The starting design was a helical minibinder of 82 residues, modelled against a shikimate kinase from Bacteroidota.

Target sequence: MRIFIIGFMASGKTTIGKKLATKLNLPFIDLDKVIEEQQKTTIRLLIYEFGEERFRQIEKEALEIIIKQNENAVISAGGGTPCFFDNMEKMNASGITIYLEVDIPILVSRLANSKTDRPLIWGKSKSDLTAYAQSLLEKRNPFYNLAKHKISGKNLSADDIISLVGLKPKM

Starting binder sequence: MNYEDEMSDPQIKRVVERILRRLEKKYGIKPSDFGLSESDLDYEALFRFFEDGDVSGFKNNPNILRFLKKAEKKYEEFAFFR

The two are predicted to dock like this:
């Protein structure tokens, strides 16, 4: 049983995905971490050095390998992963896809409170970041809404996923 | 710290130089437009920024920070920052 957690940046995919994997007694796989381990570098450095197109090819290949090698796992995908190539179609064909839908103001608040110094420190106001996130989410929503399941709310949990999908520990 | 045990200073410099050349070639963004000379470029600090977004090496250098802000903004145009 493969379970894919998708959603926008700061939606809680990694935190919720880890908790879900523990409750189901499944491995947890973070696609971004797999890419960084394979490439022996960060995604930021990959994109700065080689560009987005090369990164999206690496991401596509890493997703294919994860699906091949892991019949039973909770997999957290990057925010852009569903939007490129046939990645969303592959995830839907090979497992349960769950879109974590979090309102833009909550996403922006989480980004602004992040310990990692991100776009907000670079002089981008909260209103500029909100407008940018809205524009990006409008482009990504058609892909996210292809997920088999969608949960929405401020404080989403692994138990919300289990209840919605009717999951059980180890089938 | 000893992340550099796997990369030498010449290797770090080559990676940073490739990034700087790419920024100039693709986006027309170069350090000299911000009043930066070669001696203003701390390659280890730049590497940490490109790798993880760490700006701690630049707190007292407004010109390098302006350069890096311009570079980071171009990635926002491709809508893939986290």
């Amino acid at each position: 049983m493969r379970i894919f957690i998708i959603g926008f940046m700061a939606s809680g995919k990694t935190t919720i995905g880890k908790k879900l994997a523990t409750k189901l007694n499944l491995p947890f796989i973070d696609l971004d971490k797999v890419i960084e381990e394979q490439q022996k570098t960060t995604i930021r450095l990959l994109i700065y050095e080689f560009g987005e197109e090369r990164f999206r090819q690496i991401e596509k290949e890493a997703l294919e390998i994860i699906i091949k090698q892991n019949e039973n796992a909770v997999i957290s995908a990057g925010g852009g992963t569903p939007c490129f190539f046939d990645n969303m179609e592959k995830m839907n064909a090979s497992g349960i896809t769950i879109y974590l839908e979090v309102d833009i103001p909550i996403l922006v608040s989480r980004l602004a409170n992040s310990k990692t110094d991100r776009p907000l420190i670079w002089g981008k106001s909260k209103s500029d970041l909100t407008a940018y996130a809205q524009s990006l989410l409008e482009k990504r929503n058609p892909f996210y809404n292809l997920a088999k399941h969608k949960i929405s709310g401020k404080n989403l949990s692994a138990d919300d996923i289990i209840s919605l999908v009717g999951l059980k520990p180890k089938m | 710290m000893n992340y550099e045990d796997e990369m030498s200073d010449p290797q770090i410099k080559r990676v940073v130089e490739r990034i700087l050349r790419r920024l100039e070639k693709k986006y027309g963004i170069k350090p000299s437009d911000f009043g930066l000379s070669e001696s203003d470029l701390d390659y280890e600090a730049l590497f940490r920024f490109f790798e993880d977004g760490d700006v701690s090496g630049f707190k007292n250098n407004p010109n390098i920070l302006r350069f890096l802000k311009k570079a980071e903004k171009k990635y926002e145009e491709f809508a893939f920052f986290r």

Nothing was measured for binding: every structure and outcome here is a computer prediction.

The binder's three helices gathered around the target's stretch from Thr42 to Phe50. On helix 1, Arg18 formed a salt bridge with target Glu49, while Ile19 rested on target Tyr48 and Glu49. On helix 2, Phe49, Phe50 and Glu51 used their backbone to hydrogen-bond with target Arg44, Leu45 and Thr42. On helix 3, Glu72 and Glu76 paired with target Arg44 and Lys124. A cluster of binder side chains touched target Trp122, and the tail reached target Tyr132. Each design below was built on the incumbent, the best so far, and compared with it.

I19V+K69Q was predicted to bind better than the start and became the incumbent. Val19 kept the contacts with target Tyr48 and Glu49, and Gln69 lay against target Trp122 as the lysine had. Elsewhere, binder Leu23, Tyr75 and Phe81 gained contacts with target Tyr48, Arg44 and Met9, respectively. The smaller valine may have let the binder settle closer, but the two changes were not separated.

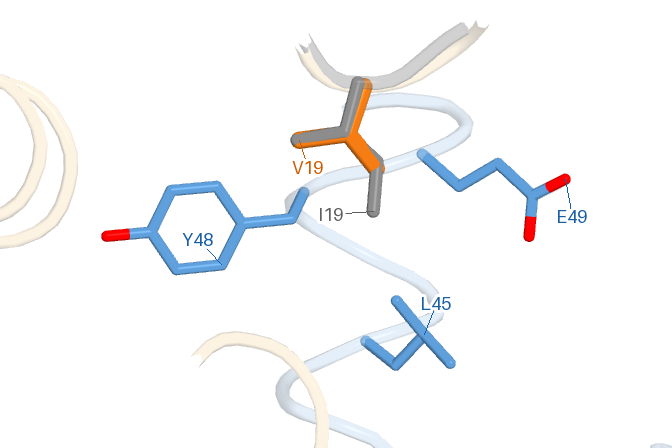
I19V beside target Leu45, Tyr48 and Glu49, with the old side chain gray, the new one orange and target residues blue. Dashes in these pictures mark polar contacts in a single prediction; the text follows the consensus of the predictions, so the two can differ.

Y75F+F81L left predicted binding unchanged, and the incumbent stayed. Phe75 still covered target Ile47 and Tyr48, though not Arg44. Leu81 left target Met9 and Tyr132 and only grazed Arg56 and Arg140. Binder Phe80 meanwhile found target Leu136, perhaps compensating.

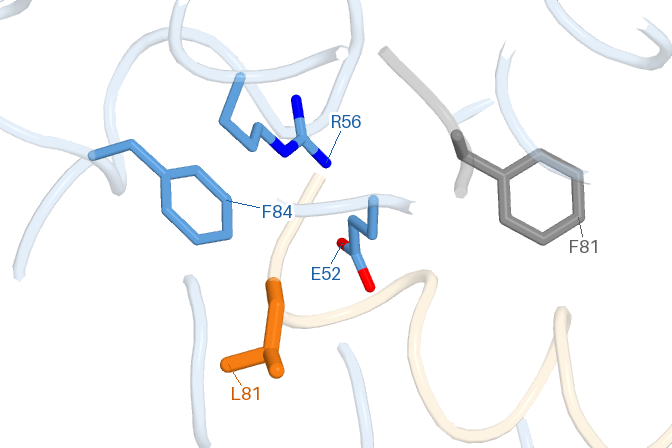
F81L near target Glu52, Arg56 and Phe84, with the old binder overlaid on the new pose.

With R18E+R82K, predicted affinity fell. Glu18 replaced the salt bridge to target Glu49 with a like charge that hardly touched it. Lys82 made no lasting contact, whereas the arginine had paired with target Asp32 and leaned on Ile43 and Phe55. Either loss could have mattered.

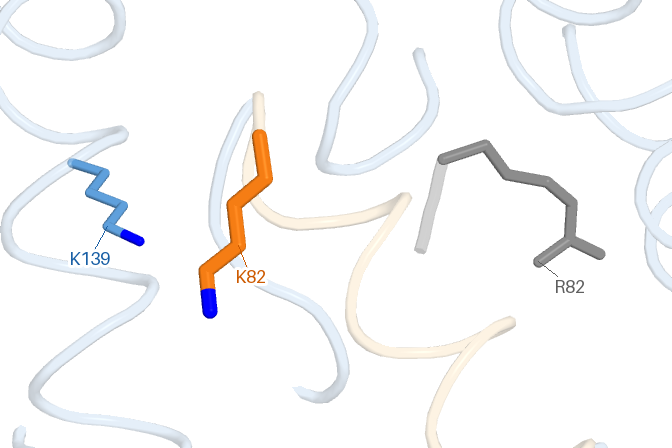
R82K near target Lys139, with the old binder overlaid on the new pose.

R18Y+E76K was expected to be a far weaker binder. The changes removed the charges that had paired with target Glu49 and Lys124, and Lys76 would plausibly repel the latter. The binder could not be placed reliably, so its new contacts were unknown.

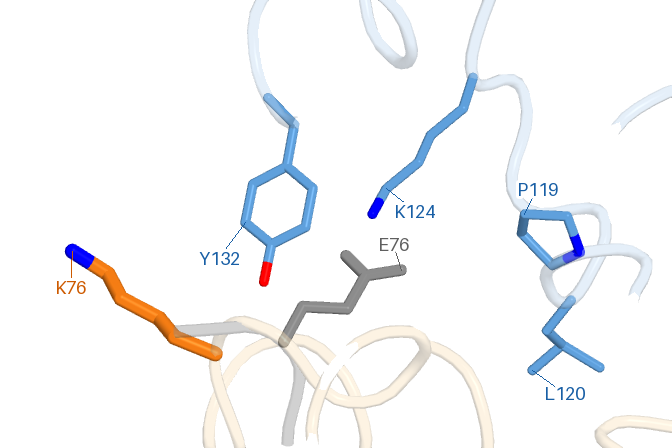
E76K with target Pro119, Leu120, Lys124 and Tyr132.

G53Q+Y75Q made no real difference to predicted binding. Gln53 reached target Arg44 and Arg118 and hydrogen-bonded to the backbone of Pro119. Gln75 kept target Tyr48 but lost the ring's contacts with Arg44 and Ile47. Gain and loss may have cancelled.

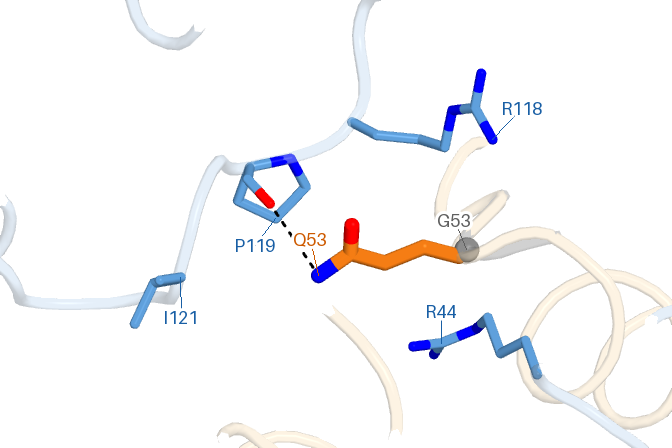
G53Q with target Arg44, Arg118, Pro119 and Ile121.

Predicted binding was much weaker for F50I+A71V. Ile50 still touched target Leu45 and Tyr48 but lost the backbone hydrogen bond to Leu45. Val71 now pressed on target Tyr48, while binder Leu23 lost that residue and Arg18 lost its packing on target Glu49. These branched side chains may have disturbed the fit around the tyrosine.

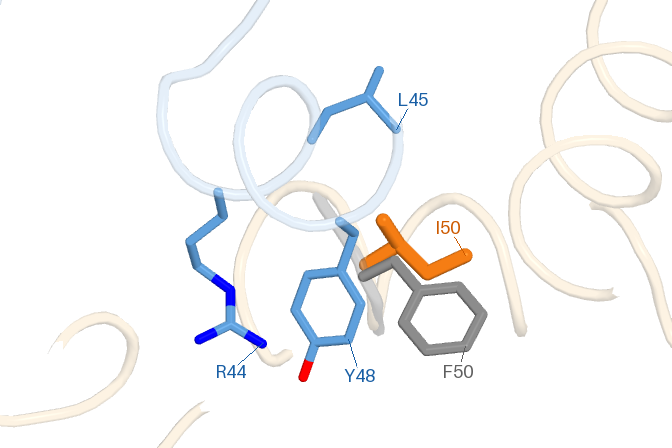
F50I with target Arg44, Leu45 and Tyr48.

For F78E+F80G, predicted affinity rose, and this design became the incumbent. Neither phenylalanine had engaged the target much. Glu78, at the end of helix 3, lay against target Glu52 and hydrogen-bonded to its backbone, while the new glycine only brushed target Leu120 and Tyr132. Binder Ala79 also reached target Glu52, and Arg22 bonded to the backbone of target Ile47. Glycine's flexibility may have helped the tail settle, since binder Phe81 now sat in a broad hydrophobic pocket, but neither change was tested alone.

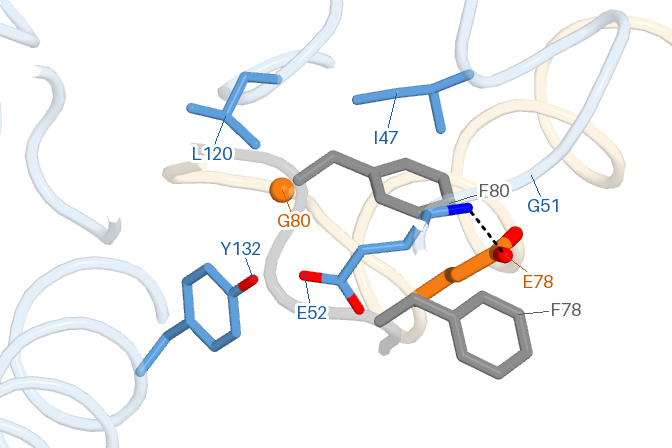
F78E and F80G with target Ile47, Gly51, Glu52, Leu120 and Tyr132.

D52T+F81L was predicted to bind about as well as the new incumbent. Thr52, like the aspartate, scarcely met target Arg44. Leu81 gave up target Leu111, Ala133 and a hydrogen bond to Arg140, but held Phe8, Met9, Leu120, Tyr132 and Leu136. A smaller hydrophobic residue apparently filled enough of the pocket.

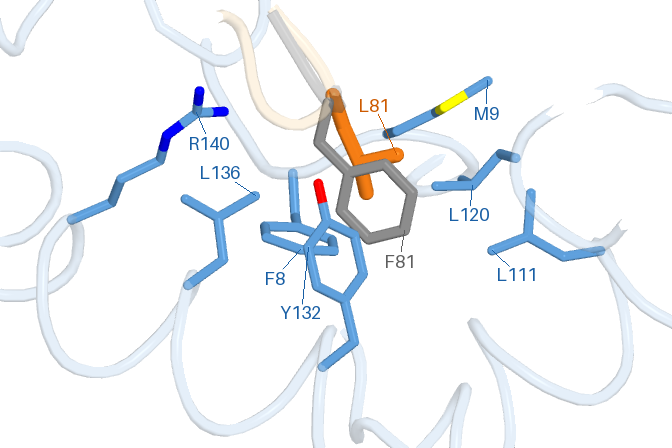
F81L among target Phe8, Met9, Leu111, Leu120, Tyr132, Leu136 and Arg140.

Predicted affinity held steady with V55T+R82H. Thr55, in a binder loop, lost the valine's contact with target Trp122. His82 lost the salt bridge to target Asp32 but kept Ile43 and Ile47 and added Phe55, so packing may have stood in for charge.

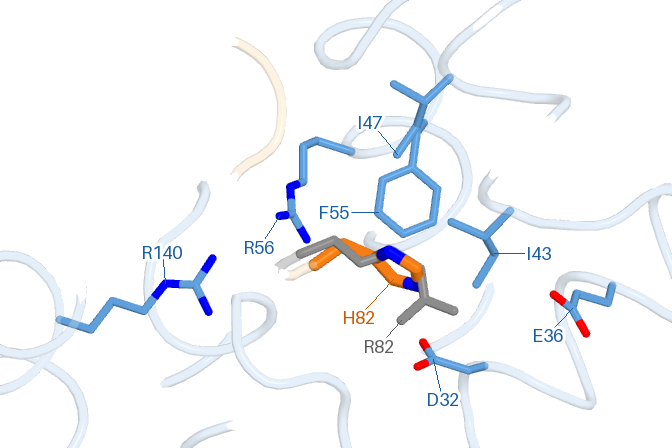
R82H with target Asp32, Ile43, Ile47 and Phe55.

Y75L+E76L also left predicted binding where it was. Leu75 retained target Ile47 and Tyr48. Leu76 lost the salt bridge to target Lys124 and lay on Tyr132, while binder Phe49, Val55 and Leu65 came away from target Trp122. The contacts do not explain why so much loss was tolerated.

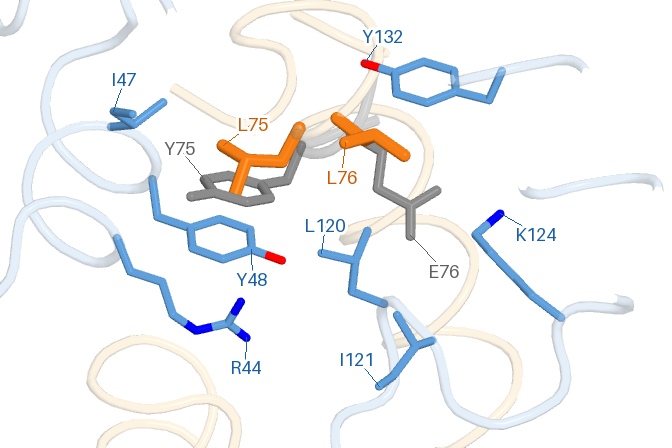
Y75L and E76L with target Ile47, Tyr48, Leu120, Lys124 and Tyr132.

V15T+R82H was expected to be neither stronger nor weaker as a binder. Thr15, similar in shape to valine, kept the contact with target Leu45. His82 again traded target Asp32 for Phe55, and its backbone bonded to target Arg56.

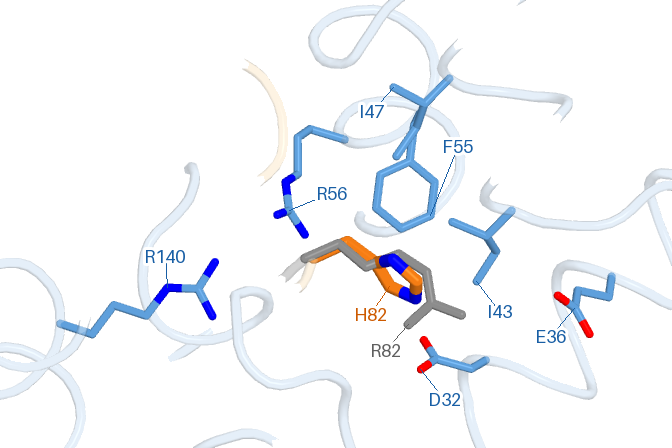
R82H with target Asp32, Ile43, Ile47, Phe55 and Arg56.

With E76I+R82H, predicted binding was essentially unchanged. The salt bridges to target Lys124 and Asp32 both disappeared, leaving Ile76 on target Tyr132 and His82 on target Ile43. Neither charge pair seemed essential.

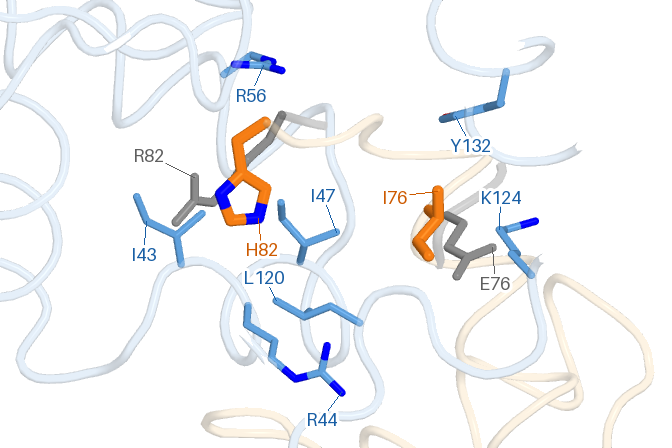
E76I and R82H with target Ile43, Arg56, Lys124 and Tyr132.

V15E+F49V sharply reduced predicted binding. Position 15 lost its hydrophobic contact with target Leu45 and put a negative charge near target Glu49. The binder's Val49 kept target Arg44 and Pro119 but no longer reached Trp122. Since that contact had been lost harmlessly with Y75L+E76L, repulsion was the likelier cause, although removing the ring could also have loosened the binder.

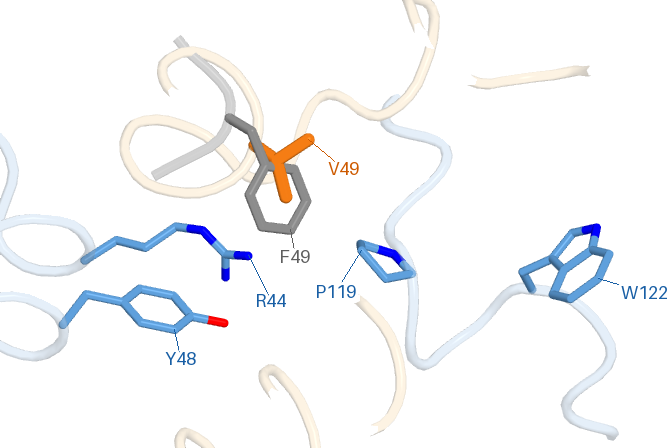
F49V with target Arg44, Tyr48, Pro119 and Trp122.

Y3Q+D52E was predicted to bind much like the incumbent. Gln3 abandoned the tyrosine's contacts with target Glu36, Lys40, Thr41 and Thr42, suggesting that this end of the binder contributed little. The new glutamate stayed at the fringe of target Arg44. Binder Phe50 also lost its backbone bond to target Leu45, so that loss alone probably did not explain the F50I+A71V result.

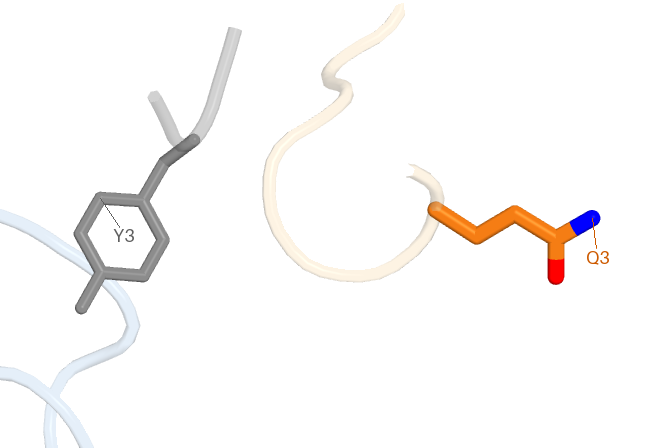
Y3Q, with the old binder overlaid on the new pose and no target residue near enough to draw.

Predicted affinity neither rose nor fell with E76Q+A79I. Gln76 kept target Leu120 but lost Lys124 and Tyr132. Ile79 touched target Ile47 and Glu52 as the alanine had, and added a backbone bond to target Arg140. Once more, an uncharged residue served at position 76.

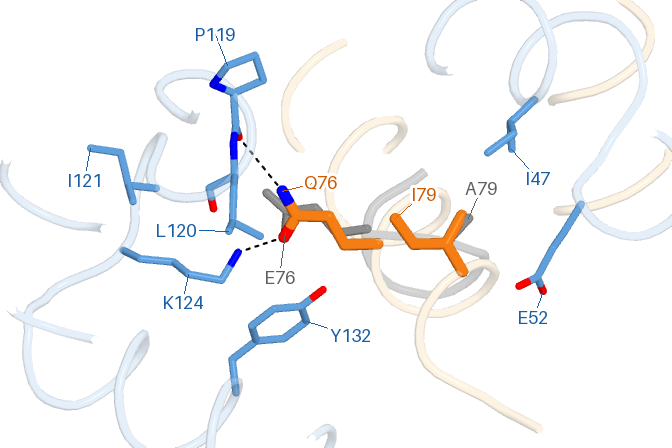
E76Q and A79I with target Ile47, Glu52, Leu120, Lys124 and Tyr132.

F50W+E78Y was predicted to bind worse. The bulkier Trp50 stayed on target Tyr48 but lost the backbone bond to target Arg44. Tyr78 touched target Glu52 without the glutamate's hydrogen bond, and binder Arg22 and Ala79 lost the contacts gained with F78E+F80G. Crowding at position 50 or the return of a ring at 78 could have been responsible.

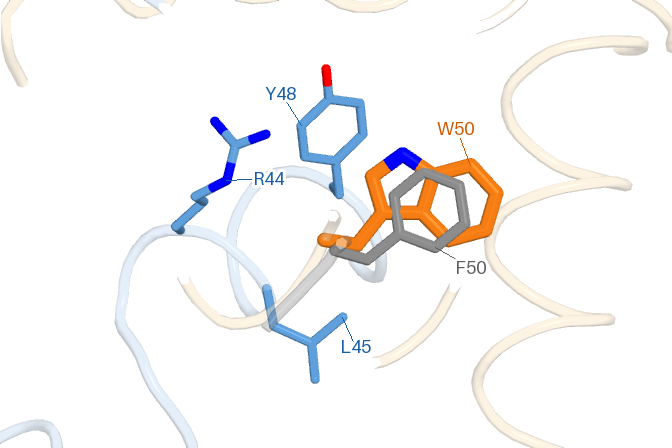
F50W with target Arg44, Leu45 and Tyr48.

Y3H+R82S left predicted binding about the same. His3 found no stable partner. Ser82 shed the arginine's contacts with target Asp32, Ile43 and Ile47, bonding through its backbone to target Gly79 and Gly80. The terminal side chain thus looked dispensable, which pointed to R18E as the likelier problem in R18E+R82K.

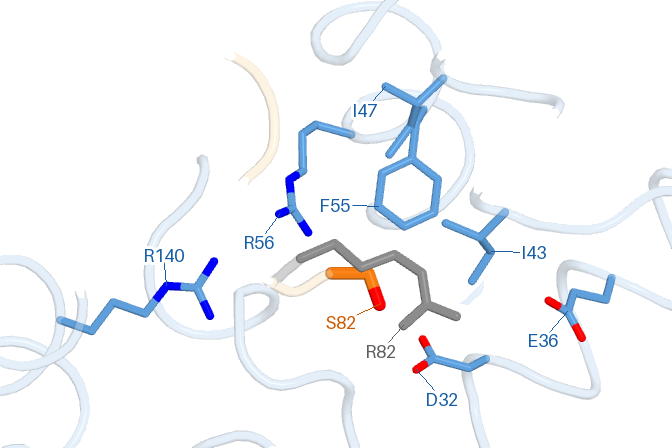
R82S with target Asp32, Ile43, Ile47 and Phe55.

The best design overall carried I19V+K69Q+F78E+F80G. It was predicted to bind better than the start, and its interface was modelled with confidence.

Final binder sequence: MNYEDEMSDPQIKRVVERVLRRLEKKYGIKPSDFGLSESDLDYEALFRFFEDGDVSGFKNNPNILRFLQKAEKKYEEEAGFR

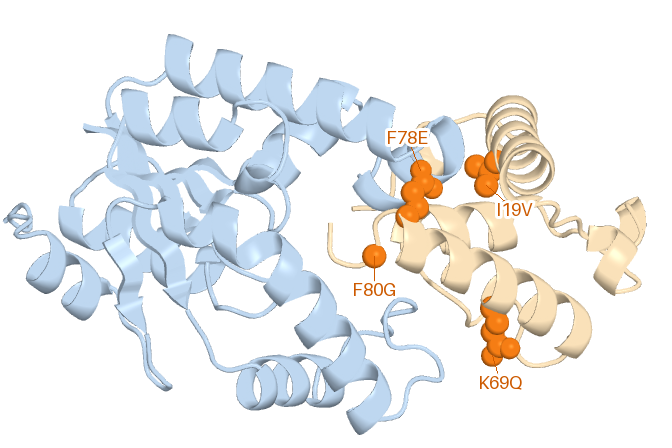
The final complex, with the target pale blue, the binder pale orange and the side chains that differ from the start as orange spheres.

Because changes came in pairs, what this target wants can only be inferred. The predictions favor a close fit around target Arg44, Leu45, Tyr48 and Glu49. On the binder, that means a positive Arg18 facing the glutamate, a small uncharged residue at 15, a compact hydrophobic one at 19, and phenylalanine at 50 against the tyrosine. Glu72, never varied, bridges target Arg44 and Tyr48, while Phe49 and Gln69 meet target Trp122. In the tail, the predictions favor Glu78 with a flexible Gly80, followed by phenylalanine or leucine at 81 for the pocket lined by target Phe8, Met9, Tyr132 and Leu136.

Binder positions 3, 52, 75 and 82 accepted varied side chains, and 76 accepted uncharged ones. The predictions argue against negative charge near target Glu49, positive charge facing target Lys124, and reshaping binder positions 49, 50 and 71 in the middle of the interface.